Student: The target is a bacterial polymerase beta nucleotidyltransferase domain-containing protein: MTIDPVLKNEVKKIVFKYIDPKGVKVFIFGSRASGKNRKFSDIDLGIQSQDEIPVTTKMDLEEGFDQSDIPYKVDIVDFSKVADNFRKAAMQNVIYLN

The starting design is a 68-residue minibinder: SEEERERRRRAIIRRALLRIIKATYKAKLKRLNRAKARGEDPEEQARLEAELAFLAALYELVGEAYPN

Predicted complex (target, then binder):
Amino acid sequence: MTIDPVLKNEVKKIVFKYIDPKGVKVFIFGSRASGKNRKFSDIDLGIQSQDEIPVTTKMDLEEGFDQSDIPYKVDIVDFSKVADNFRKAAMQNVIYLN
Amino acid sequence: SEEERERRRRAIIRRALLRIIKATYKAKLKRLNRAKARGEDPEEQARLEAELAFLAALYELVGEAYPN
């Protein structure tokens, strides 16, 4: 299924509380981007920057999503650290937040 | 249901563990950054770097072992 615009906007709000959007691409990938998700599937969140995301930023994001009204787990993946074959496959269907 | 109660219990444990690890990580990072800025104690810097790497790995392990 395509992502609910309300859900998309809530994810976007939380992400950019902790991440400066300049020089960073943030997107949803995986089953929710391709529309093949189950009703309660995790949200796969990709972050692509020139530099690795600081560990504390990832921790703050995880806590931010945990304290939010989003009822699904948000899996945060730093695309600066993934293998090329994973990046290529994942980037075929993405929903950009910026 | 009993499944829902167990799921909620695991989520509480997960949240508590992740918060403890994050707080410990941030405190040690602050100590490391202070030591680097002052040019002090390279042995403590190396130890703190190893501890930070361990805590980061532990954070990921806990997050995966206790799904929401």
């Amino acid at each position: 299924m395509t992502i609910d615009p309300v859900l998309k906007n809530e994810v976007k709000k939380i992400v950019f509380k902790y991440i400066d959007p300049k020089g960073v691409k943030v997107f949803i990938f995986g089953s929710r981007a391709s529309g093949k998700n189950r009703k309660f599937s995790d949200i796969d969140l990709g972050i692509q920057s020139q530099d690795e995301i600081p560990v504390t930023t990832k921790m703050d994001l995880e806590e931010g999503f945990d304290q939010s009204d989003i009822p699904y787990k948000v899996d945060i993946v730093d695309f600066s650290k993934v293998a090329d074959n994973f990046r290529k496959a994942a980037m075929q269907n993405v929903i950009y937040l910026n | 249901s009993e499944e829902e109660r167990e799921r909620r219990r695991r989520a509480i444990i997960r949240r508590a563990l992740l918060r403890i690890i994050k707080a410990t990580y941030k405190a040690k990072l602050k100590r490391l950054n202070r030591a680097k800025a002052r040019g002090e104690d390279p042995e403590e810097q190396a130890r703190l770097e190893a501890e930070l790497a361990f805590l980061a790995a532990l954070y990921e392990l806990v997050g995966e072992a206790y799904p929401n």

Where do they meet?

Tutor: Every structure and binding effect here is a computational prediction, with no experimental measurement behind it. The site is mostly helical. The target's V55, T56 and M59 offer a packing surface beside its acidic D60, E62, E63 and D66.

From the binder's first helix, R15 forms a salt bridge with target D66, R19 with E63, K22 with D60 and E63, and K26 with D60, while Y25 rests on the packing surface. From its second helix, Y59 lies against target M59 and E62, and E60 pairs with target K58.

Student: With that design as the parent, is N68Q harmful or helpful to the complex?

Tutor: Neither; it is predicted to be roughly neutral. In the binder's terminal loop, N68 only grazes target K73. The longer glutamine packs and hydrogen-bonds with target D66, and binder R14 gains a salt bridge to D66, yet these contacts bring no clear benefit. The parent stays.

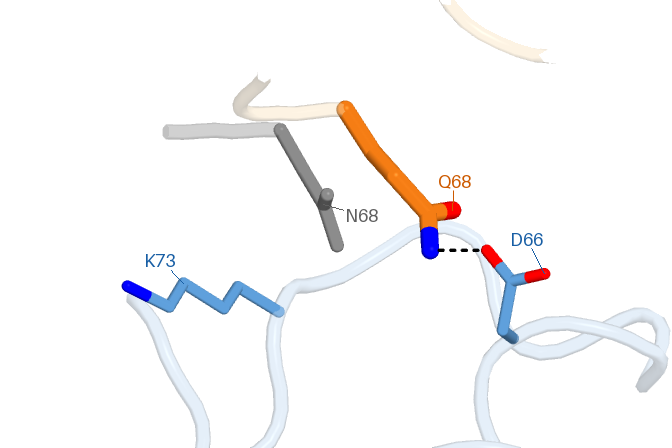
N68Q is shown with the old side chain gray, the new one orange, and target D66 and K73 blue. Each close-up shows one of several predicted models, with close polar atoms joined by dashes; some don't hold up in repeat predictions, and the text doesn't count them.

Student: How does E60R look for binding?

Tutor: Unremarkable, with predicted binding about unchanged. Reversing this charge on the second helix removes the acidic partner of target K58. The candidate has no reliable placement on the target, so what arginine does instead is unclear. The binder keeps E60.

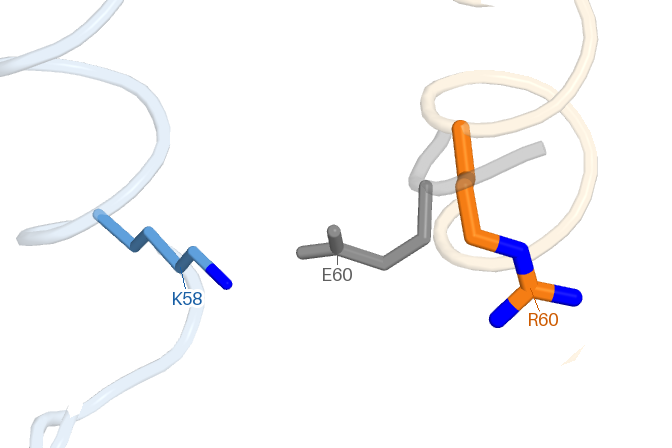
E60R is shown beside target K58.

Student: Is the K26H candidate predicted to be the better binder?

Tutor: No, predicted worse. Binder K26 leans on target T56 as well as pairing with D60. Histidine is shorter, stiffer and mostly uncharged, but without a dependable model of the complex, the cause of the decline stays open.

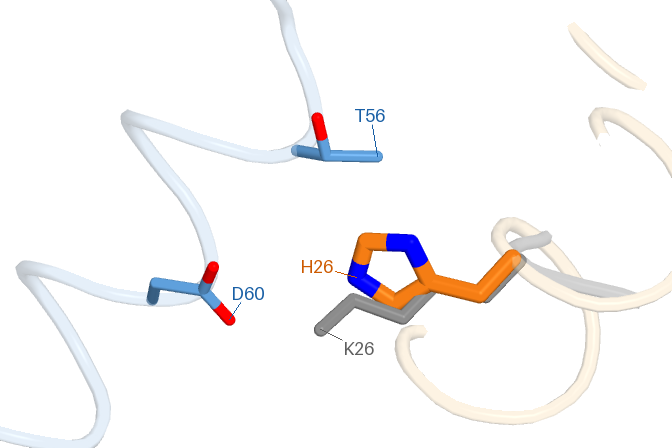
K26H is laid onto the parent's pose beside target T56 and D60.

Student: Are K22P and Y25V together harmful or helpful?

Tutor: Harmful, by prediction. On the binder's first helix, K22 lies along target M59 while reaching D60 and E63, and Y25 covers target V55, T56 and M59. The new contacts are uncertain. Proline removes a charge and may distort the helix, and valine is much smaller than tyrosine, so either could be responsible.

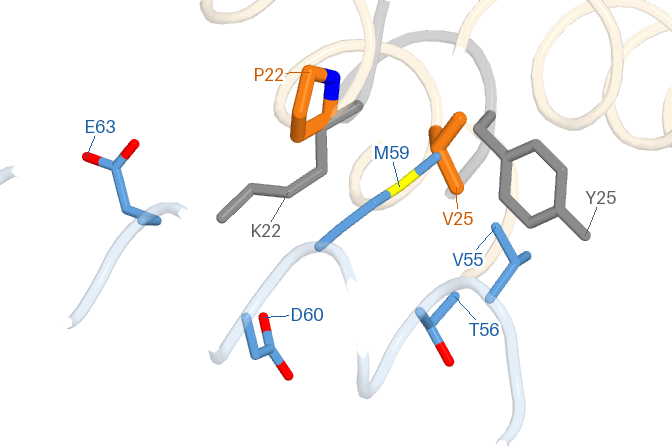
K22P and Y25V are shown with target V55, T56, M59, D60 and E63.

Student: How does R15P with A56R look?

Tutor: Poor; computed binding deteriorates, and the candidate's position is unresolved. Proline cannot reproduce the salt bridge from binder R15 to target D66 and may strain the first helix. On the second, A56 just brushes target V55, where arginine might crowd. Their effects cannot be separated.

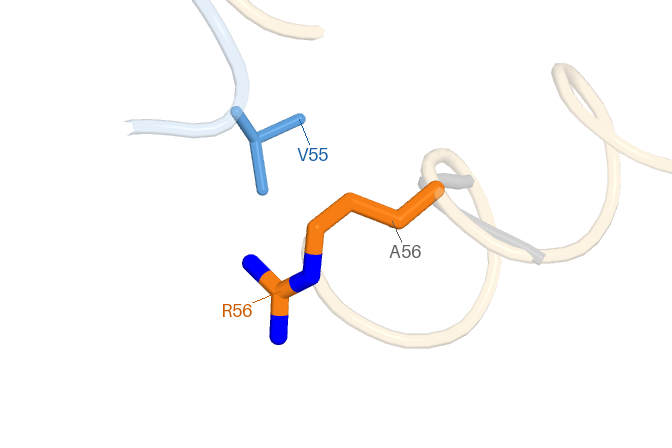
A56R is laid onto the parent's pose near target V55.

Student: Is the candidate with Y25W and L29E predicted to bind better?

Tutor: No, predicted worse. Both changes lie on the first helix, where Y25 fits against target V55, T56 and M59, and L29 skims T56. No trustworthy arrangement emerges afterward. The larger ring may fit badly, or the added negative charge may suit this acidic site poorly.

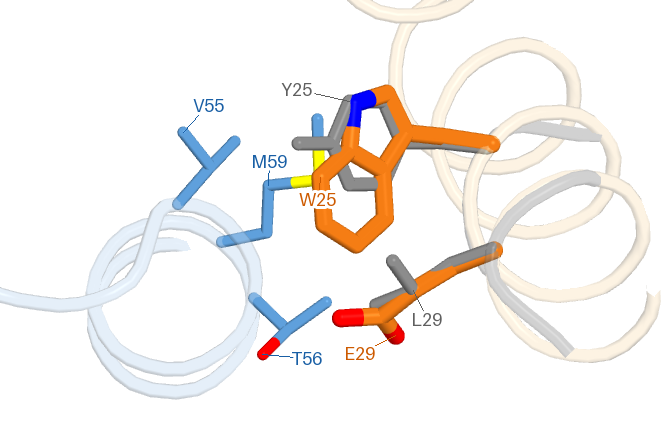
Y25W and L29E are laid onto the parent's pose by target V55, T56 and M59.

Student: Is L18R harmful or helpful to the complex?

Tutor: Helpful, with a large predicted gain. L18, on the first helix, has no consistent contact with the target, whereas arginine forms a salt bridge with target E62. Its length and positive charge probably let it use an acid that leucine cannot.

Other contacts appear too: binder R14 pairs with target D66, binder R15 hydrogen-bonds to the backbone of D66, and binder Y59 to the backbone of target M59. This candidate becomes the parent.

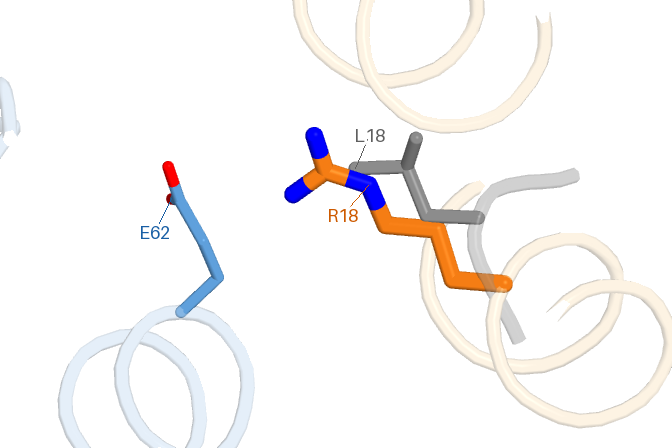
L18R is shown beside target E62.

Student: How does Y59P look for binding?

Tutor: Poor; modelled binding weakens. Proline still touches target M59 but loses tyrosine's hydrogen bond to that backbone and its packing against target E62. Binder R18 also switches from target E62 to D66. Binder A56 settles against target V55, and binder E60 is no longer near the like charge of E62, but this apparently does not offset a missing ring and a possibly disturbed second helix.

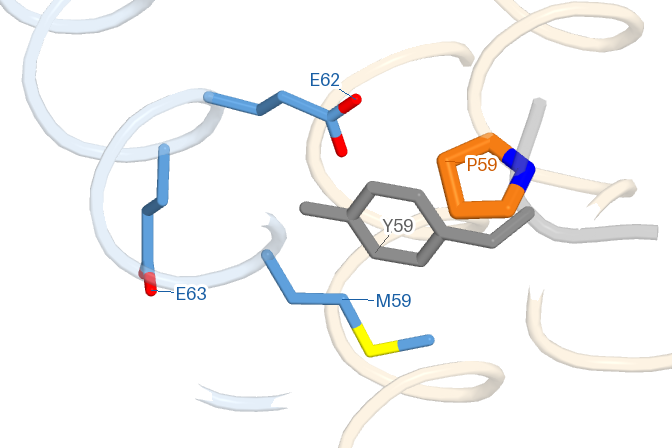
Y59P is shown with target M59, E62 and E63.

Student: Is the candidate with R14N and R18H the better binder?

Tutor: No, predicted far worse. In the parent's first helix, R14 pairs with target D66 and R18 with target E62. The candidate cannot be placed with confidence. Both replacements are shorter and largely uncharged, so lost attraction is a plausible cause, though each one's share is unknown.

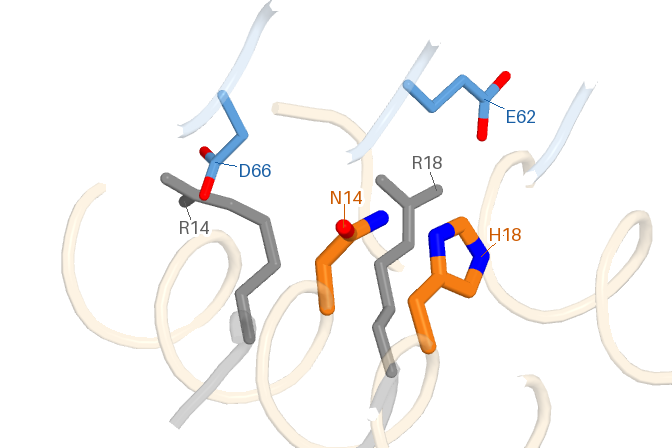
R14N and R18H are shown with target E62 and D66.

Student: Is R15K harmful or helpful?

Tutor: Harmful in the predictions. Binder R15 meets target D66 through packing, a salt bridge and a hydrogen bond to its backbone. Lysine keeps only the packing. Charge alone seems insufficient here, probably because arginine's longer reach and broad tip let it engage side chain and backbone together.

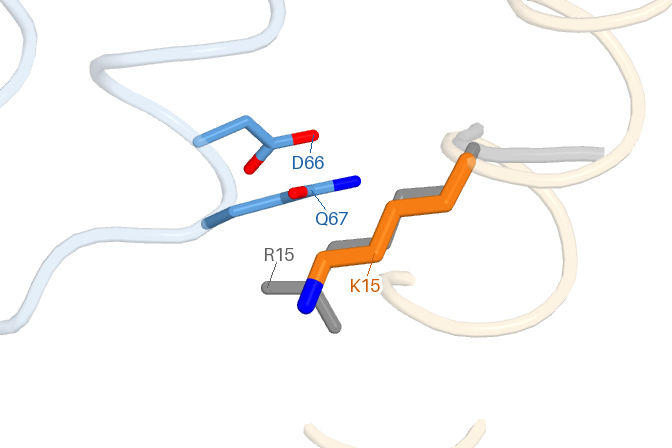
R15K is shown beside target D66 and Q67.

Student: How does Y59W look for binding?

Tutor: Promising: predicted binding improves. Tryptophan keeps the packing against target M59 and hydrogen-bonds to target E62, whereas tyrosine packs against E62 and bonds to the M59 backbone. A broad ring with an NH donor seems well suited to a methionine beside an acid. The parent now carries L18R and Y59W.

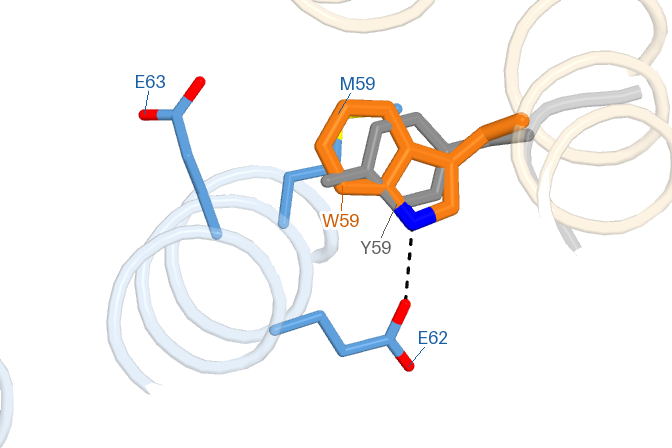
Y59W is shown with target M59, E62 and E63.

Student: Is the candidate with K36R and G63A predicted to bind better?

Tutor: No, predicted comparable. Binder position 36 is on the first helix and 63 on the second, and neither holds a lasting target contact before or after. That fits the neutral result, and neither change is kept.

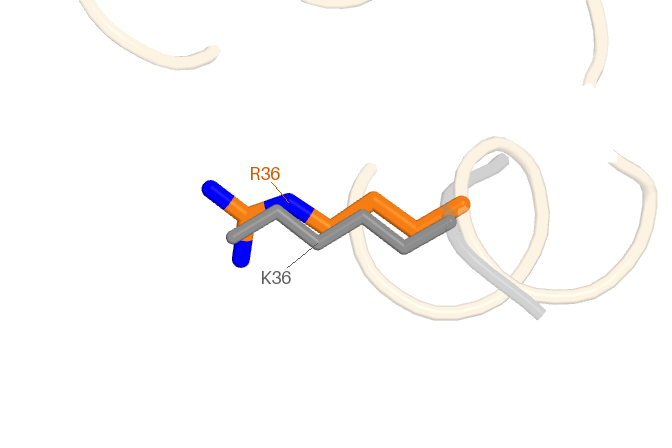
K36R is shown with no target residue close enough to draw.

Student: Are A35L and N68Q together harmful or helpful?

Tutor: Helpful, as computed. Binder position 35, on the first helix, makes no stable target contact with either side chain. In the terminal loop, N68 lightly touches target D66, Y72 and K73, while Q68 packs against K73. That may contribute, but N68Q alone is about neutral in the starting design and A35L has no separate candidate, so neither can take the credit. Both pass into the parent.

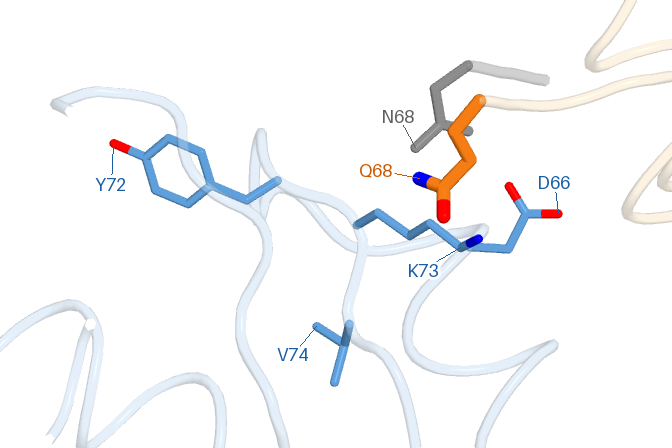
N68Q is shown with target D66, Y72, K73 and V74.

Student: How does K22D look?

Tutor: Very poor; predicted binding deteriorates sharply. Binder K22 rests on target M59 and forms salt bridges with D60 and E63. Aspartate gives up those contacts and puts a negative charge near target D60, probably turning attraction into repulsion.

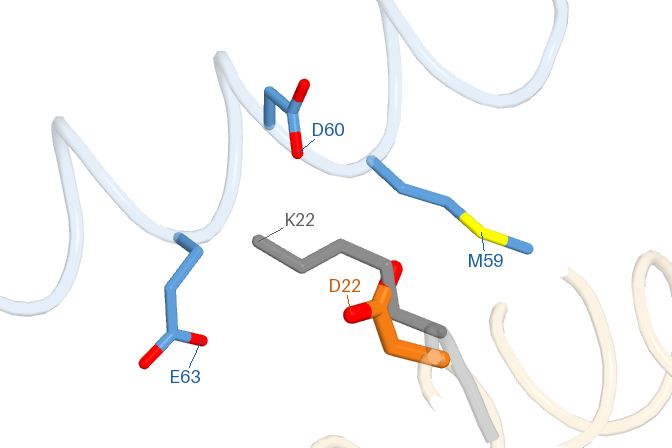
K22D is shown with target M59, D60 and E63.

Student: Is the W59F candidate the better binder here?

Tutor: No, predicted worse. Phenylalanine lies against target M59 and E62, and binder K22 adds packing with target E63, but tryptophan's hydrogen bond to E62 is gone. This suggests that the position benefits from a large ring that can also donate a hydrogen bond.

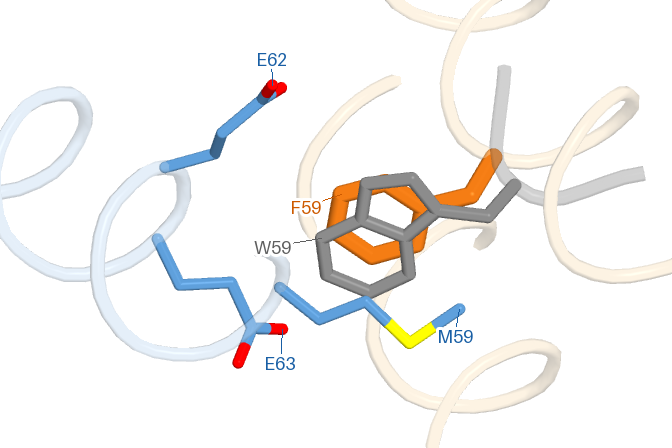
W59F is shown with target M59, E62 and E63.

Student: Is K26I harmful or helpful to the complex?

Tutor: Neither; the prediction is roughly neutral, and the parent keeps K26. Isoleucine loses the salt bridge to target D60 and only grazes T56. That bridge therefore seems dispensable, and the decline with histidine may reflect its shape or the different parent.

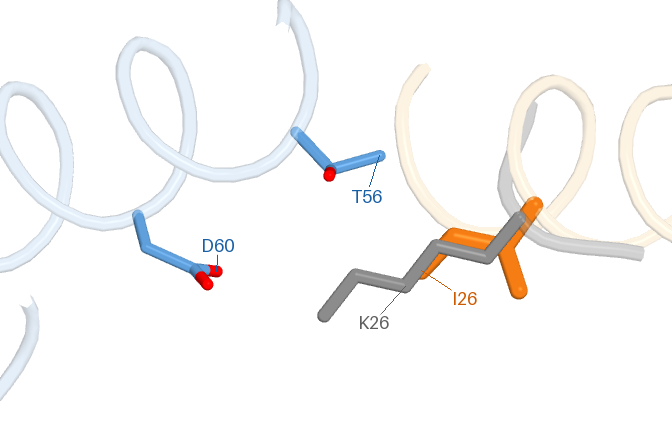
K26I is shown beside target T56 and D60.

Student: How does R15V with Y25W look?

Tutor: Very poor; expected binding falls steeply, with no reliable bound arrangement. Valine cannot make binder R15's polar contacts with target D66, and tryptophan may upset the fit that Y25 has on target V55, T56 and M59. R15K suggests that losing arginine matters, but Y25W never appears alone, so its own cost is unknown.

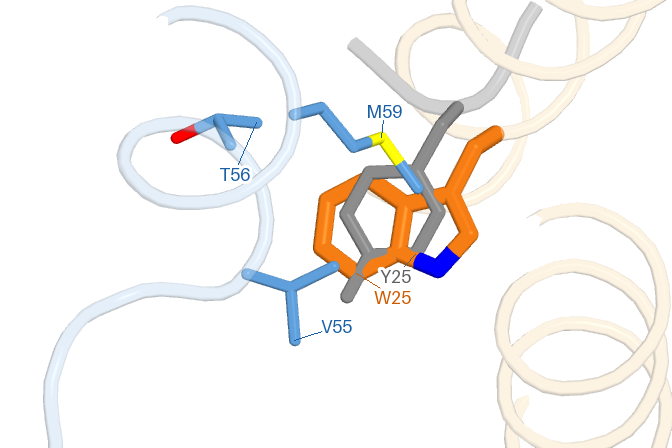
Y25W is shown with target V55, T56 and M59.

Student: Is the candidate with Y25Q and A56N predicted to bind better?

Tutor: No, predicted far worse. From different binder helices, Y25 covers target V55, T56 and M59, and A56 just reaches V55 and M59. The new contacts cannot be trusted, but polar amides plausibly suit this largely nonpolar patch badly. Either change could be the main cause.

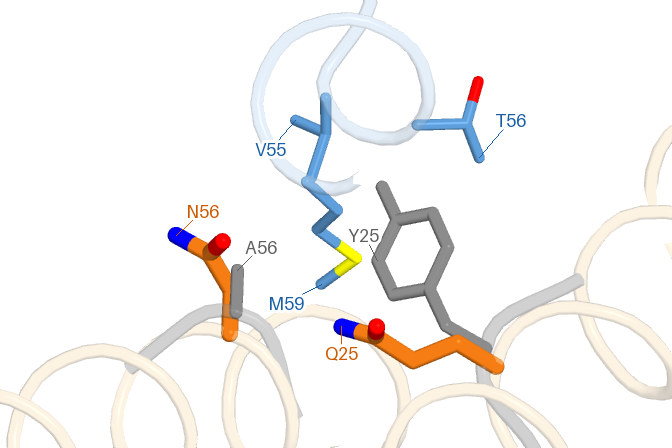
Y25Q and A56N are laid onto the parent's pose near target V55, T56 and M59.

Student: Which design comes out best overall?

Tutor: The one carrying L18R, A35L, Y59W and N68Q. It is predicted to bind far better than the start, and its interface is modelled with confidence.

Its sequence is: SEEERERRRRAIIRRALRRIIKATYKAKLKRLNRLKARGEDPEEQARLEAELAFLAALWELVGEAYPQ

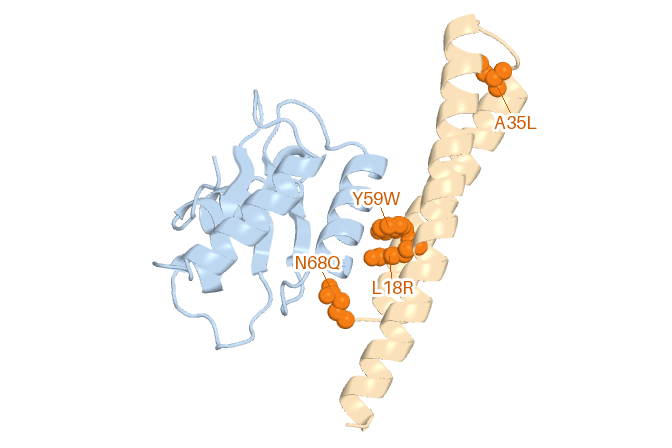
The final complex shows the target in pale blue and the binder in pale orange, with side chains that differ from the start as orange spheres.

Student: What does this target want from a binder?

Tutor: The predictions favor long, positive side chains along the binder's first helix, facing the target's acids: R14 and R15 at D66, R18 at E62, and K22 at D60 and E63. Arginine at 18 brings the largest computed gain, and at 15 it outperforms lysine. They also favor aromatic rings over target M59, with tryptophan preferred at binder position 59, where it can bond to target E62. Binder Y25 looks worth keeping, though that evidence comes only from paired changes.

Binder positions 26 and 60 appear less dependent on their salt bridges, and L35 and Q68 are supported only as a pair. The predictions argue against an acid at 22, histidine at 26, giving up the arginines at 14 and 18 together, and proline in the helices that meet the target.